The target is a bacterial anti-sigma factor antagonist: MDFKIEKSDGTARVVILESRIDVGNAERFKKILADCTKKGHYDVVVDLRNVEFMDSSGLGALVFGLREIKHRHGELKVSGLSKHVSSMFKVTRLDRIFKIV

The starting binder is a nanobody: QVQLVESGGGLVQAGGSLRLSCAASGRSIEFYNMGWFRQAPGKEREFVAAIIFVGGSTYYADSVKGRFTISRDNAKNTVYLQMNSLKPEDTAVYYCAASDEFGSSPYYPSGYNYWGQGTQVTVSS

The predicted pose of the binder on its target:
């Protein structure tokens, strides 16, 4: 899975460079998010600006990342939701769980 | 990752009440789906109740609707099963379960990754 980390003022922005997050890469996505806390990043923004498609596996990976970061008393936010991904958040009610910035 | 310990089981007369507790440790249950299952001797483990972390929706087996109530207290990291109007057929080992799988069905044991050791409930006539 292609990604980059942009650091600013104690925030780590994880920019996903893939157009899709699905069963094929969801486990790699989980590892990226879990590794953020191991590297001392407790204020994390997952930037989905390039992501055009996300299925239940991708959404489950985000919930996993939220649990890992919250367990270490951090915060996970999401940004750059495409129309499709935003719709998936709404139907699953994850828009009520995640802070969207 | 999450460890679950049930308590509150025991012997009770038919028509009585019990409150089961499921204390969780290692992880906050806030982002887990939680369920109760039971198993009587010689039978398969069956669904009793579940509470879903997104939206807090609750689900019950038809045999316990109106008698049992599942709830959770995130501050105490504990899930409860209030069992009222108990019947001899409610006699079983009761298990607490947790799921870290998004979108899994609440009704089947295969949808849950973490299990307690169980607490015996015995309802005498």
């Amino acid at each position: 899975m292609d990604f980059k980390i942009e650091k600013s003022d104690g925030t780590a922005r994880v920019v996903i460079l893939e157009s899709r997050i699905d069963v094929g890469n969801a486990e790699r996505f989980k590892k990226i998010l879990a590794d953020c806390t191991k590297k001392g990043h407790y204020d994390v923004v997952v930037d989905l600006r390039n992501v055009e498609f996300m299925d239940s596996s991708g959404l489950g990976a985000l919930v996993f990342g939220l649990r890992e970061i919250k367990h270490r008393h951090g915060e996970l936010k999401v940004s750059g939701l495409s129309k499709h991904v935003s719709s998936m958040f709404k139907v699953t009610r994850l828009d009520r769980i995640f802070k969207i910035v | 990752q999450v460890q679950l310990v049930e308590s509150g089981g025991g012997l009770v007369q038919a028509g009585g009440s019990l409150r089961l507790s499921c204390a969780a440790s290692g992880r906050s249950i806030e982002f887990y789906n939680m369920g109760w299952f039971r198993q009587a001797p010689g039978k398969e483990r069956e669904f009793v109740a579940a509470i879903i972390f997104v939206g807090g929706s609750t689900y019950y087996a038809d045999s316990v609707k109106g008698r049992f109530t599942i709830s959770r207290d995130n501050a105490k990291n504990t899930v409860y099963l209030q069992m009222n109007s108990l019947k001899p057929e409610d006699t079983a080992v009761y298990y607490c379960a947790a799921s870290d799988e998004f979108g899994s069905s609440p009704y089947y044991p295969s949808g849950y990754n973490y299990w307690g050791q169980g607490t015996q409930v015995t309802v005498s006539s």

The site is mostly helical. Target Leu59, Gly60, Val63, Leu66, Leu94 and Ile97 offer nonpolar surface, alongside polar Ser56, His71 and Thr92 and charged Arg67, Glu68, Lys70, Arg93 and Arg96. The starting nanobody engages it through Arg27, Phe31 and Tyr32 in CDR1, Phe53 and Val54 in CDR2, and Asp100 and Phe102 in CDR3.

Every structure and binding outcome here is computed, and nothing has been measured. Numbering runs sequentially along each chain, without an antibody scheme. All mutations are in the binder, and each mutant is built on and compared with the current lead, initially the starting nanobody.

What does p.Gly26Ser/p.Tyr32Trp do in CDR1?

Prediction: Binding is greatly reduced. In the lead, Gly26 grazes target His71 and Tyr32 lies against target Arg67. The mutant cannot be placed reliably on the target. A larger ring or a less flexible loop could be responsible.

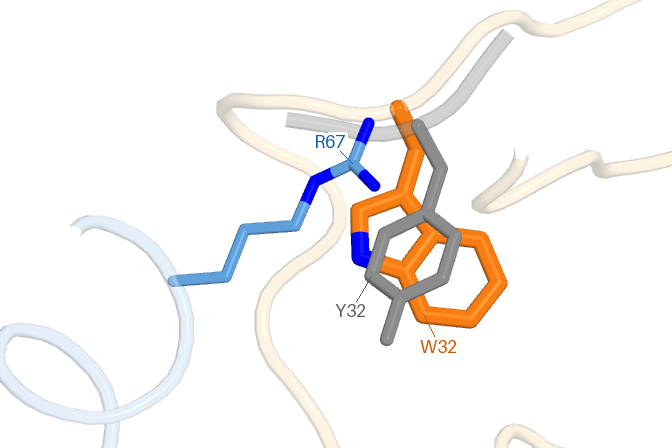
The p.Tyr32Trp site with target Arg67, the old side chain in gray, the new in orange and the target in blue. Throughout, dashed lines are the polar contacts of just the one model drawn; the discussion ignores those that don't recur across predictions.

How does p.Phe53Trp/p.Gly55Tyr fare in CDR2?

Prediction: It ranks far worse. Phe53 rests on target Val63 in the lead, while Gly55 only brushes target Arg93. Both mutations add bulk, which may crowd the loop, but no dependable binding arrangement emerges to show this.

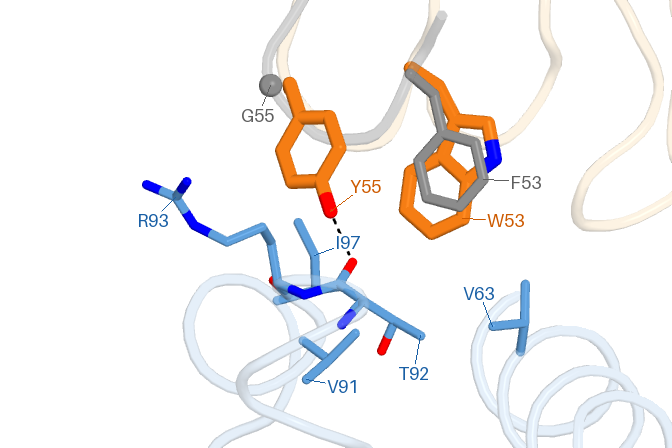
The p.Phe53Trp/p.Gly55Tyr sites with target Val63, Arg93 and Ile97.

What follows from p.Phe31Leu/p.Gly103Leu?

Prediction: Binding is greatly improved, and this becomes the current lead. Leu31 keeps the packing against target Leu66 and Arg67 and the backbone hydrogen bond to Arg67, while giving up target Lys70. In CDR3, Leu103 reaches target Ser56 where glycine had no lasting contact, and Phe102 loses target Thr92. The smaller leucine at 31 may fit the helix better, though neither mutation is tested alone.

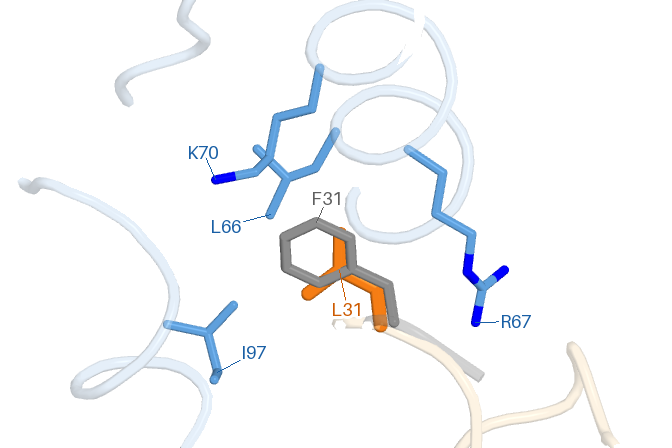
The p.Phe31Leu site with target Leu66, Arg67 and Lys70.

What is the effect of p.Glu30Asp/p.Phe102Val?

Prediction: The effect is strongly negative. Asp30 preserves the salt bridge that Glu30 makes with target Lys70. Phe102 covers target Leu59, Gly60, Val63 and Leu94, whereas valine reaches only Val63 and Leu94. Glycine leaves room on a helix for a flat ring, so losing that cover is the likelier cost.

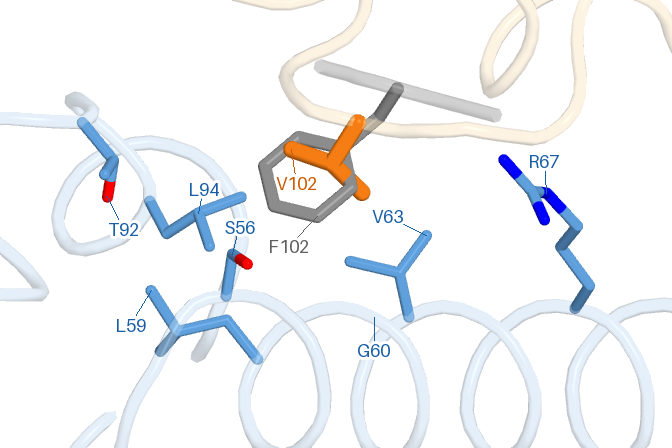
The p.Phe102Val site with target Leu59, Gly60, Val63 and Leu94.

Where does p.Tyr32Lys/p.Gly55Ser rank?

Prediction: It ranks much worse. The lead has Tyr32 against target Arg67 and Gly55 at the edge of target Arg93, but the mutant's placement is uncertain. Lysine would exchange a ring suited to arginine for a like charge, a plausible liability.

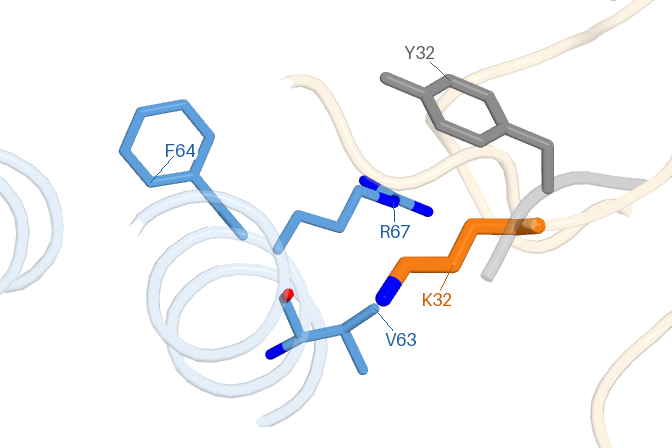
The p.Tyr32Lys variant laid onto the earlier design's pose, with target Val63, Phe64 and Arg67.

What happens with p.Glu30Gln/p.Asp100Ser?

Prediction: Binding is reduced. Neutral Gln30 loses the salt bridge to target Lys70 and finds no stable substitute. Ser100 retains the backbone hydrogen bond to target Arg67. Both mutations remove negative charge beside basic target residues, which probably weakens the attraction.

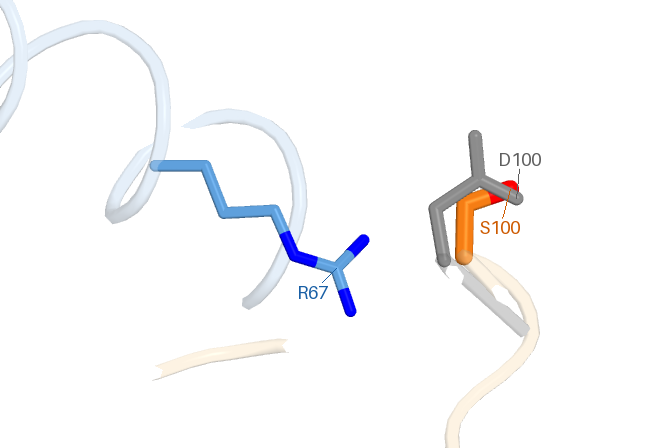
The p.Asp100Ser site with target Arg67.

How does p.Phe53Leu/p.Phe102Leu compare?

Prediction: It ranks far below the lead. Phe53 sits on target Ile97 in this lead, and Leu53 touches both Ile97 and Val63. Leu102 keeps target Leu59 and Gly60 but loses Val63 and Leu94. CDR2 also shifts: Val54 leaves target Arg93 and Ile97 for Thr92, with which Gly55 forms a backbone-to-backbone hydrogen bond. These new contacts apparently do not make up for the lost rings.

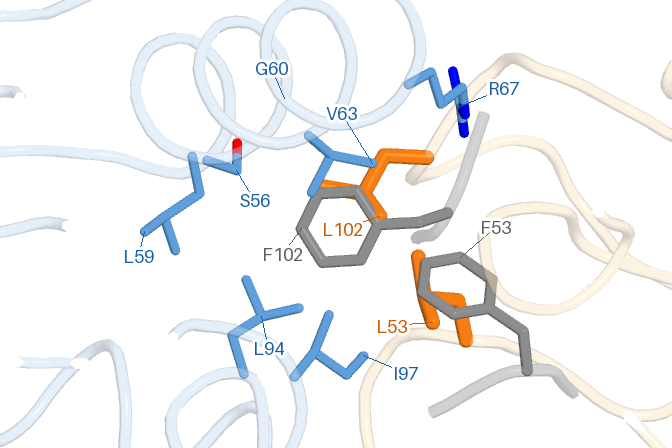
The p.Phe53Leu/p.Phe102Leu sites with target Leu59, Gly60, Val63, Leu94 and Ile97.

What does p.Arg27Val/p.Asp100Ser do?

Prediction: Binding is sharply reduced. Arg27 forms a salt bridge with target Glu68 and leans on His71, and short, neutral valine does neither. Ser100 keeps its backbone bond to target Arg67, and Leu31 picks up target Lys70. The earlier Ser100 mutant suffers less, suggesting that Arg27 matters more than the charge on Glu30.

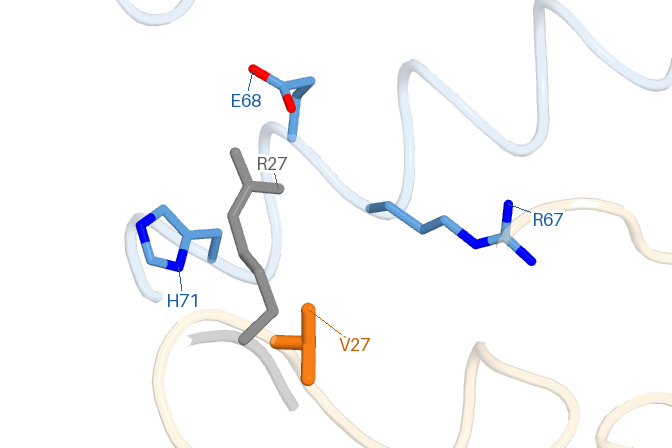
The p.Arg27Val site with target Arg67, Glu68 and His71.

What comes of p.Tyr32Phe/p.Phe53Met?

Prediction: The effect is strongly negative. Tyr32, against target Arg67, loses its hydroxyl, and the ring on target Ile97 becomes a flexible chain. Although both mutations look conservative, the model finds no convincing complex, and the lead's contacts do not explain which is responsible.

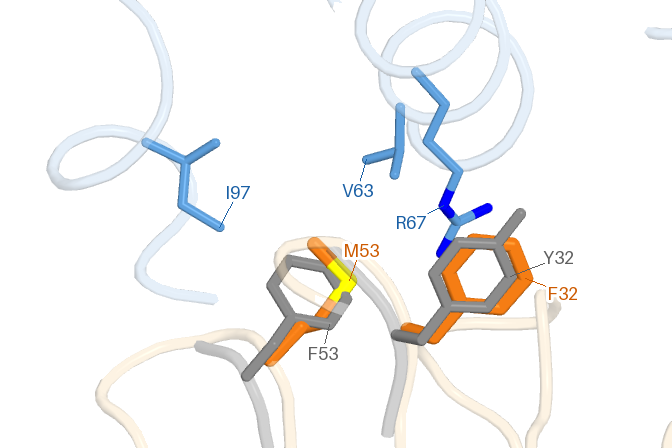
The p.Tyr32Phe/p.Phe53Met sites with target Val63, Arg67 and Ile97.

How does CDR3 respond to p.Leu103Ser/p.Ser104Ala?

Prediction: Binding is improved, giving a new current lead. Ser103 only skims target Ser56, which leucine had pressed against, and position 104 has no lasting contact before or after. Phe102 regains target Thr92, while Val54 loses target Ile97. The loop may seat Phe102 better, but the contacts give no firm explanation.

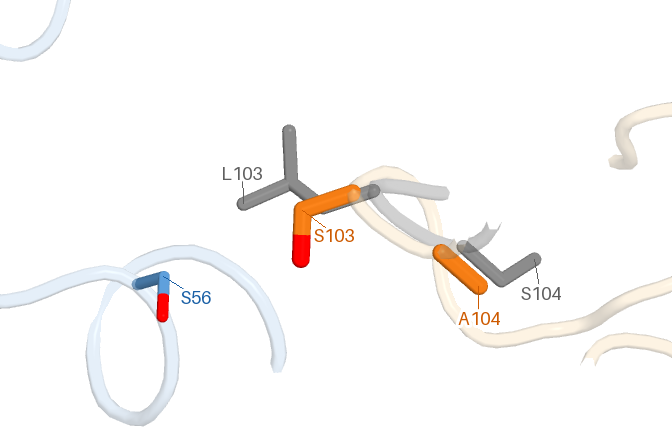
The p.Leu103Ser/p.Ser104Ala sites with target Ser56.

What is the outcome of p.Leu31Asp/p.Val54Leu?

Prediction: The mutant ranks far worse. In the lead, Leu31 meets target Leu66 and Arg67, and Val54 meets target Arg93. No trustworthy placement is found for the mutant. Burying aspartate against Leu66 could be costly despite the nearby arginine, and the longer Leu54 may also contribute.

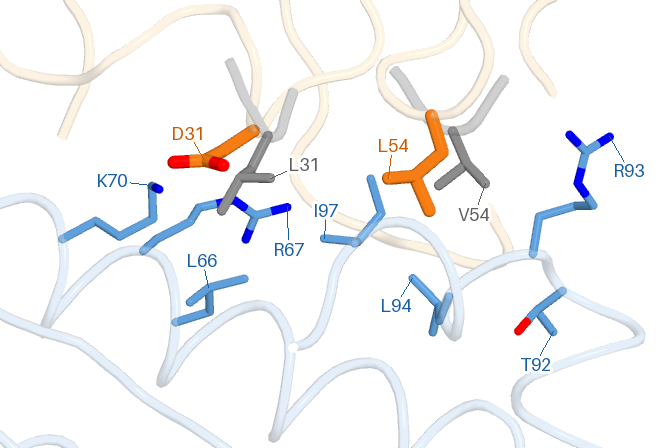
The p.Leu31Asp/p.Val54Leu variant laid onto the earlier design's pose, with target Leu66, Arg67 and Arg93.

And what of p.Leu31Phe/p.Val54Ile?

Prediction: Binding is greatly reduced. Phe31 keeps leucine's contacts and adds target Lys70, while Ile54 extends from target Arg93 to Leu94 and Ile97. Touching more of the target does not guarantee a better fit. The result agrees with the earlier gain on replacing Phe31, although Ile54 may share the cost.

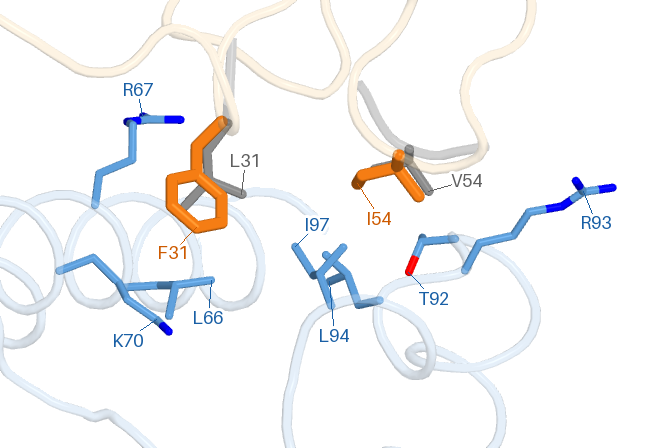
The p.Leu31Phe/p.Val54Ile sites with target Leu66, Arg67, Lys70, Arg93, Leu94 and Ile97.

What does p.Ile52Leu/p.Gly55Asp do in CDR2?

Prediction: The effect is positive, and the mutant becomes the current lead. Position 52 has no persistent target contact with either side chain. Asp55 forms a salt bridge with target Arg93 where glycine had no stable partner, and Phe53 gains target Leu94. The charge pair is the most direct explanation, though Leu52 might help shape the loop.

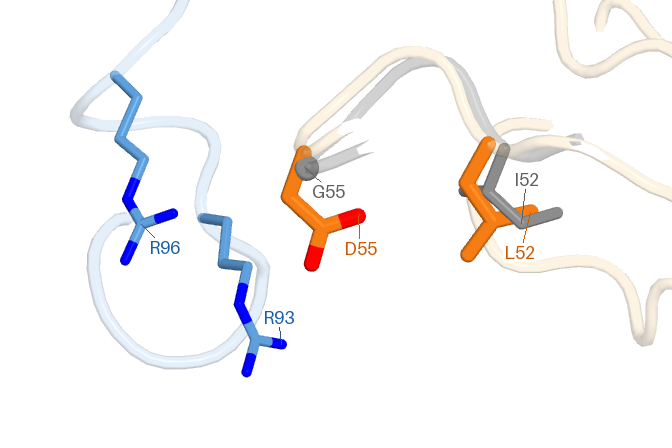
The p.Ile52Leu/p.Gly55Asp sites with target Arg93 and Arg96.

Where does p.Phe53Asp/p.Ser103His rank?

Prediction: It ranks much worse. The lead has Phe53 on target Leu94 and Ile97, and Ser103 just reaching target Ser56. How the mutant would sit is unresolved. Aspartate is a poor match for that nonpolar patch, and histidine adds bulk of uncertain effect.

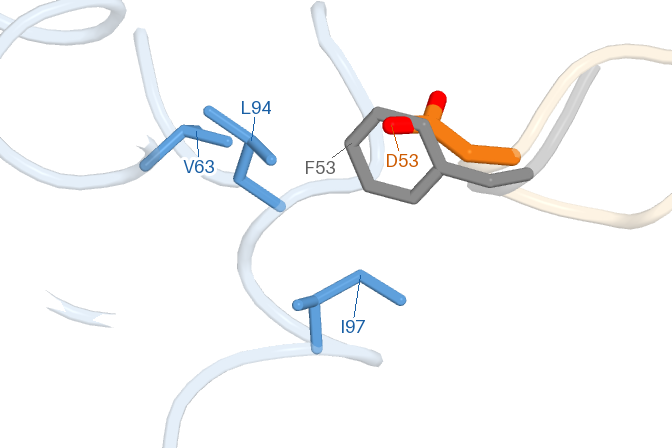
The p.Phe53Asp variant laid onto the earlier design's pose, with target Val63, Leu94 and Ile97.

What follows from p.Arg27Glu/p.Asp100Tyr?

Prediction: Binding is heavily reduced. Glu27 loses the salt bridge to target Glu68 and only brushes target Arg67 and His71. Tyr100 loses the backbone hydrogen bond to Arg67, keeping a glancing contact, and Phe53 leaves target Leu94. Removing polar anchors from both CDR1 and CDR3 probably loosens the hold on this helix.

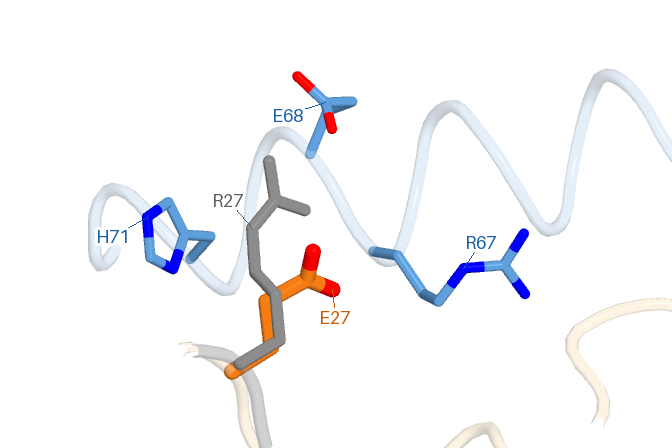
The p.Arg27Glu site with target Arg67, Glu68 and His71.

How does p.Tyr32Trp/p.Val54Tyr fare?

Prediction: The effect is strongly negative. Larger side chains replace Tyr32 on target Arg67 and Val54 on target Arg93, and no reliable complex results. Tryptophan, lysine and phenylalanine at 32 all accompany this outcome, suggesting a specific preference for tyrosine, though each comes with another mutation.

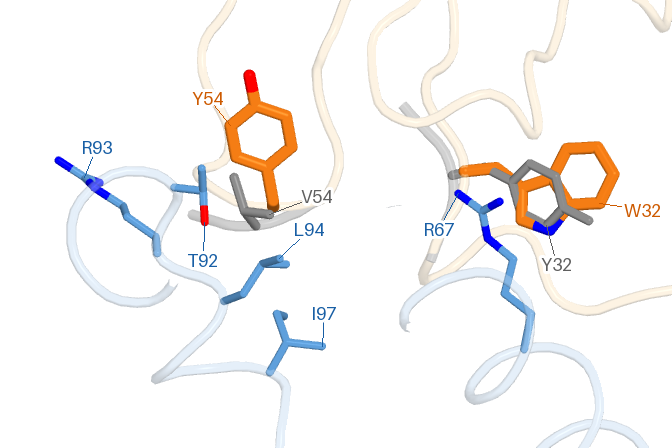
The p.Tyr32Trp/p.Val54Tyr sites with target Arg67 and Arg93.

What happens with p.Asp100Val/p.Phe102Leu?

Prediction: The mutant ranks worse. Val100 makes a packing contact with target Arg67 in place of the backbone hydrogen bond. Leu102 holds target Leu59, Gly60, Val63 and Leu94 but loses Thr92. Leucine covers more here than in the earlier Leu102 mutant, which may explain the milder decline.

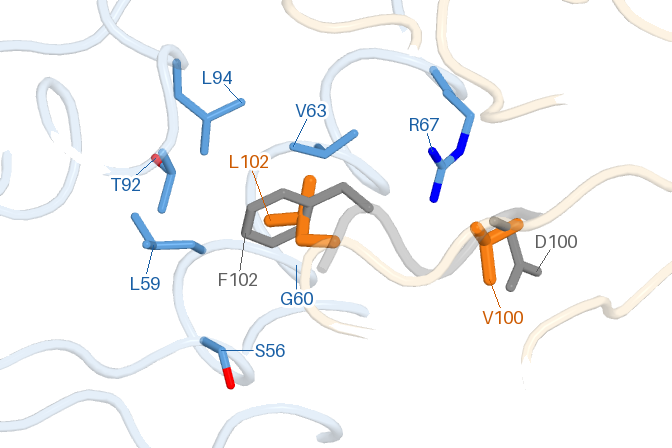
The p.Asp100Val/p.Phe102Leu sites with target Leu59, Gly60, Val63, Arg67, Thr92 and Leu94.

What is the effect of p.Leu31Tyr/p.Phe102Gln?

Prediction: Binding is greatly reduced. Tyrosine puts a ring where Leu31 meets target Leu66 and Arg67, and glutamine replaces the ring spanning target Leu59, Gly60, Val63, Thr92 and Leu94. The mutant has no well-defined position on the target. Crowding at 31 and polarity at 102 are both plausible causes.

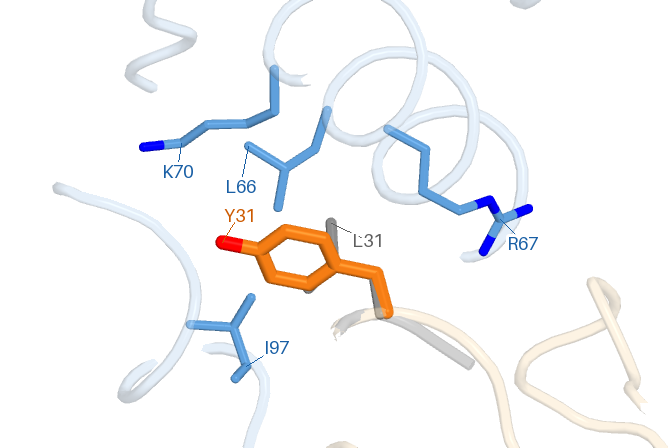
The p.Leu31Tyr site with target Leu66, Arg67 and Lys70.

How does p.Arg27Asn/p.Phe53Arg compare?

Prediction: It ranks far worse. Asparagine lacks the charge and reach that Arg27 uses at target Glu68 and His71, while Arg53 would bring charge to target Leu94 and Ile97. No credible binding arrangement is obtained, and either mismatch could account for that.

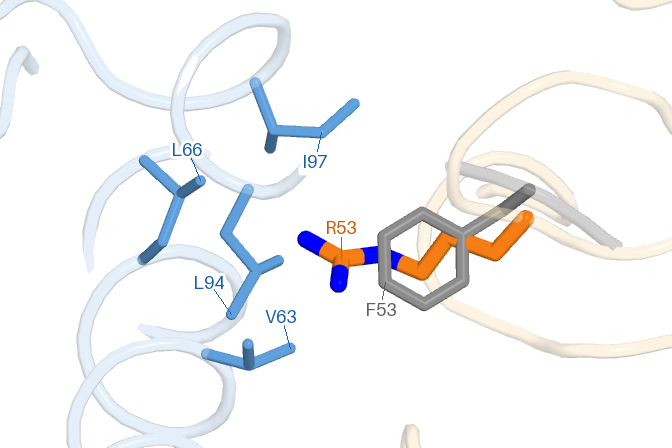
The p.Phe53Arg variant laid onto the earlier design's pose, with target Val63, Leu94 and Ile97.

The best design overall carries p.Phe31Leu/p.Ile52Leu/p.Gly55Asp/p.Gly103Ser/p.Ser104Ala. It ranks far better than the start, and its interface is predicted with confidence: QVQLVESGGGLVQAGGSLRLSCAASGRSIELYNMGWFRQAPGKEREFVAAILFVDGSTYYADSVKGRFTISRDNAKNTVYLQMNSLKPEDTAVYYCAASDEFSASPYYPSGYNYWGQGTQVTVSS

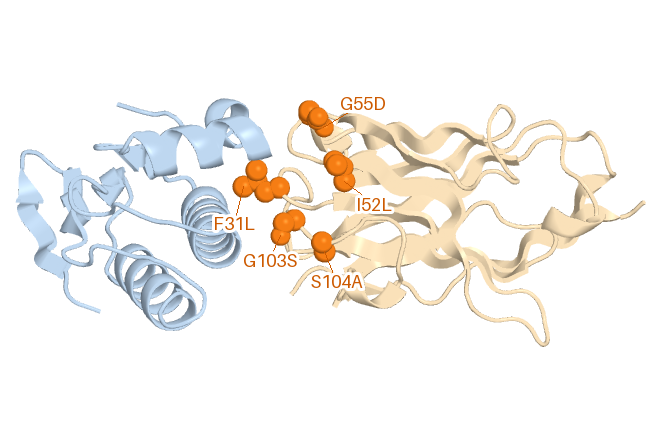
The whole final complex, with the target pale blue, the binder pale orange and side chains that differ from the start as orange spheres.

The predictions favor a nonpolar center bordered by matched charges. At the center, binder Phe102 covers target Leu59, Gly60, Val63, Thr92 and Leu94, and Phe53 covers target Leu94 and Ile97. Leucine at 31 suits target Leu66 and Arg67, and compact Val54 sits against target Arg93. Target Arg67 also draws on binder Tyr32 and on backbone hydrogen bonds involving Leu31 and Asp100.

Around the border, the favored pairs are binder Arg27 with target Glu68, binder Glu30 with target Lys70, and binder Asp55 with target Arg93. Small residues serve at binder positions 103 and 104.

The predictions disfavor replacing Tyr32, Phe53, Asp100 or Phe102, enlarging positions 31 or 54, putting charge against the nonpolar patches, and removing the border's salt bridges. Because mutations come in pairs, each single-position preference remains an inference.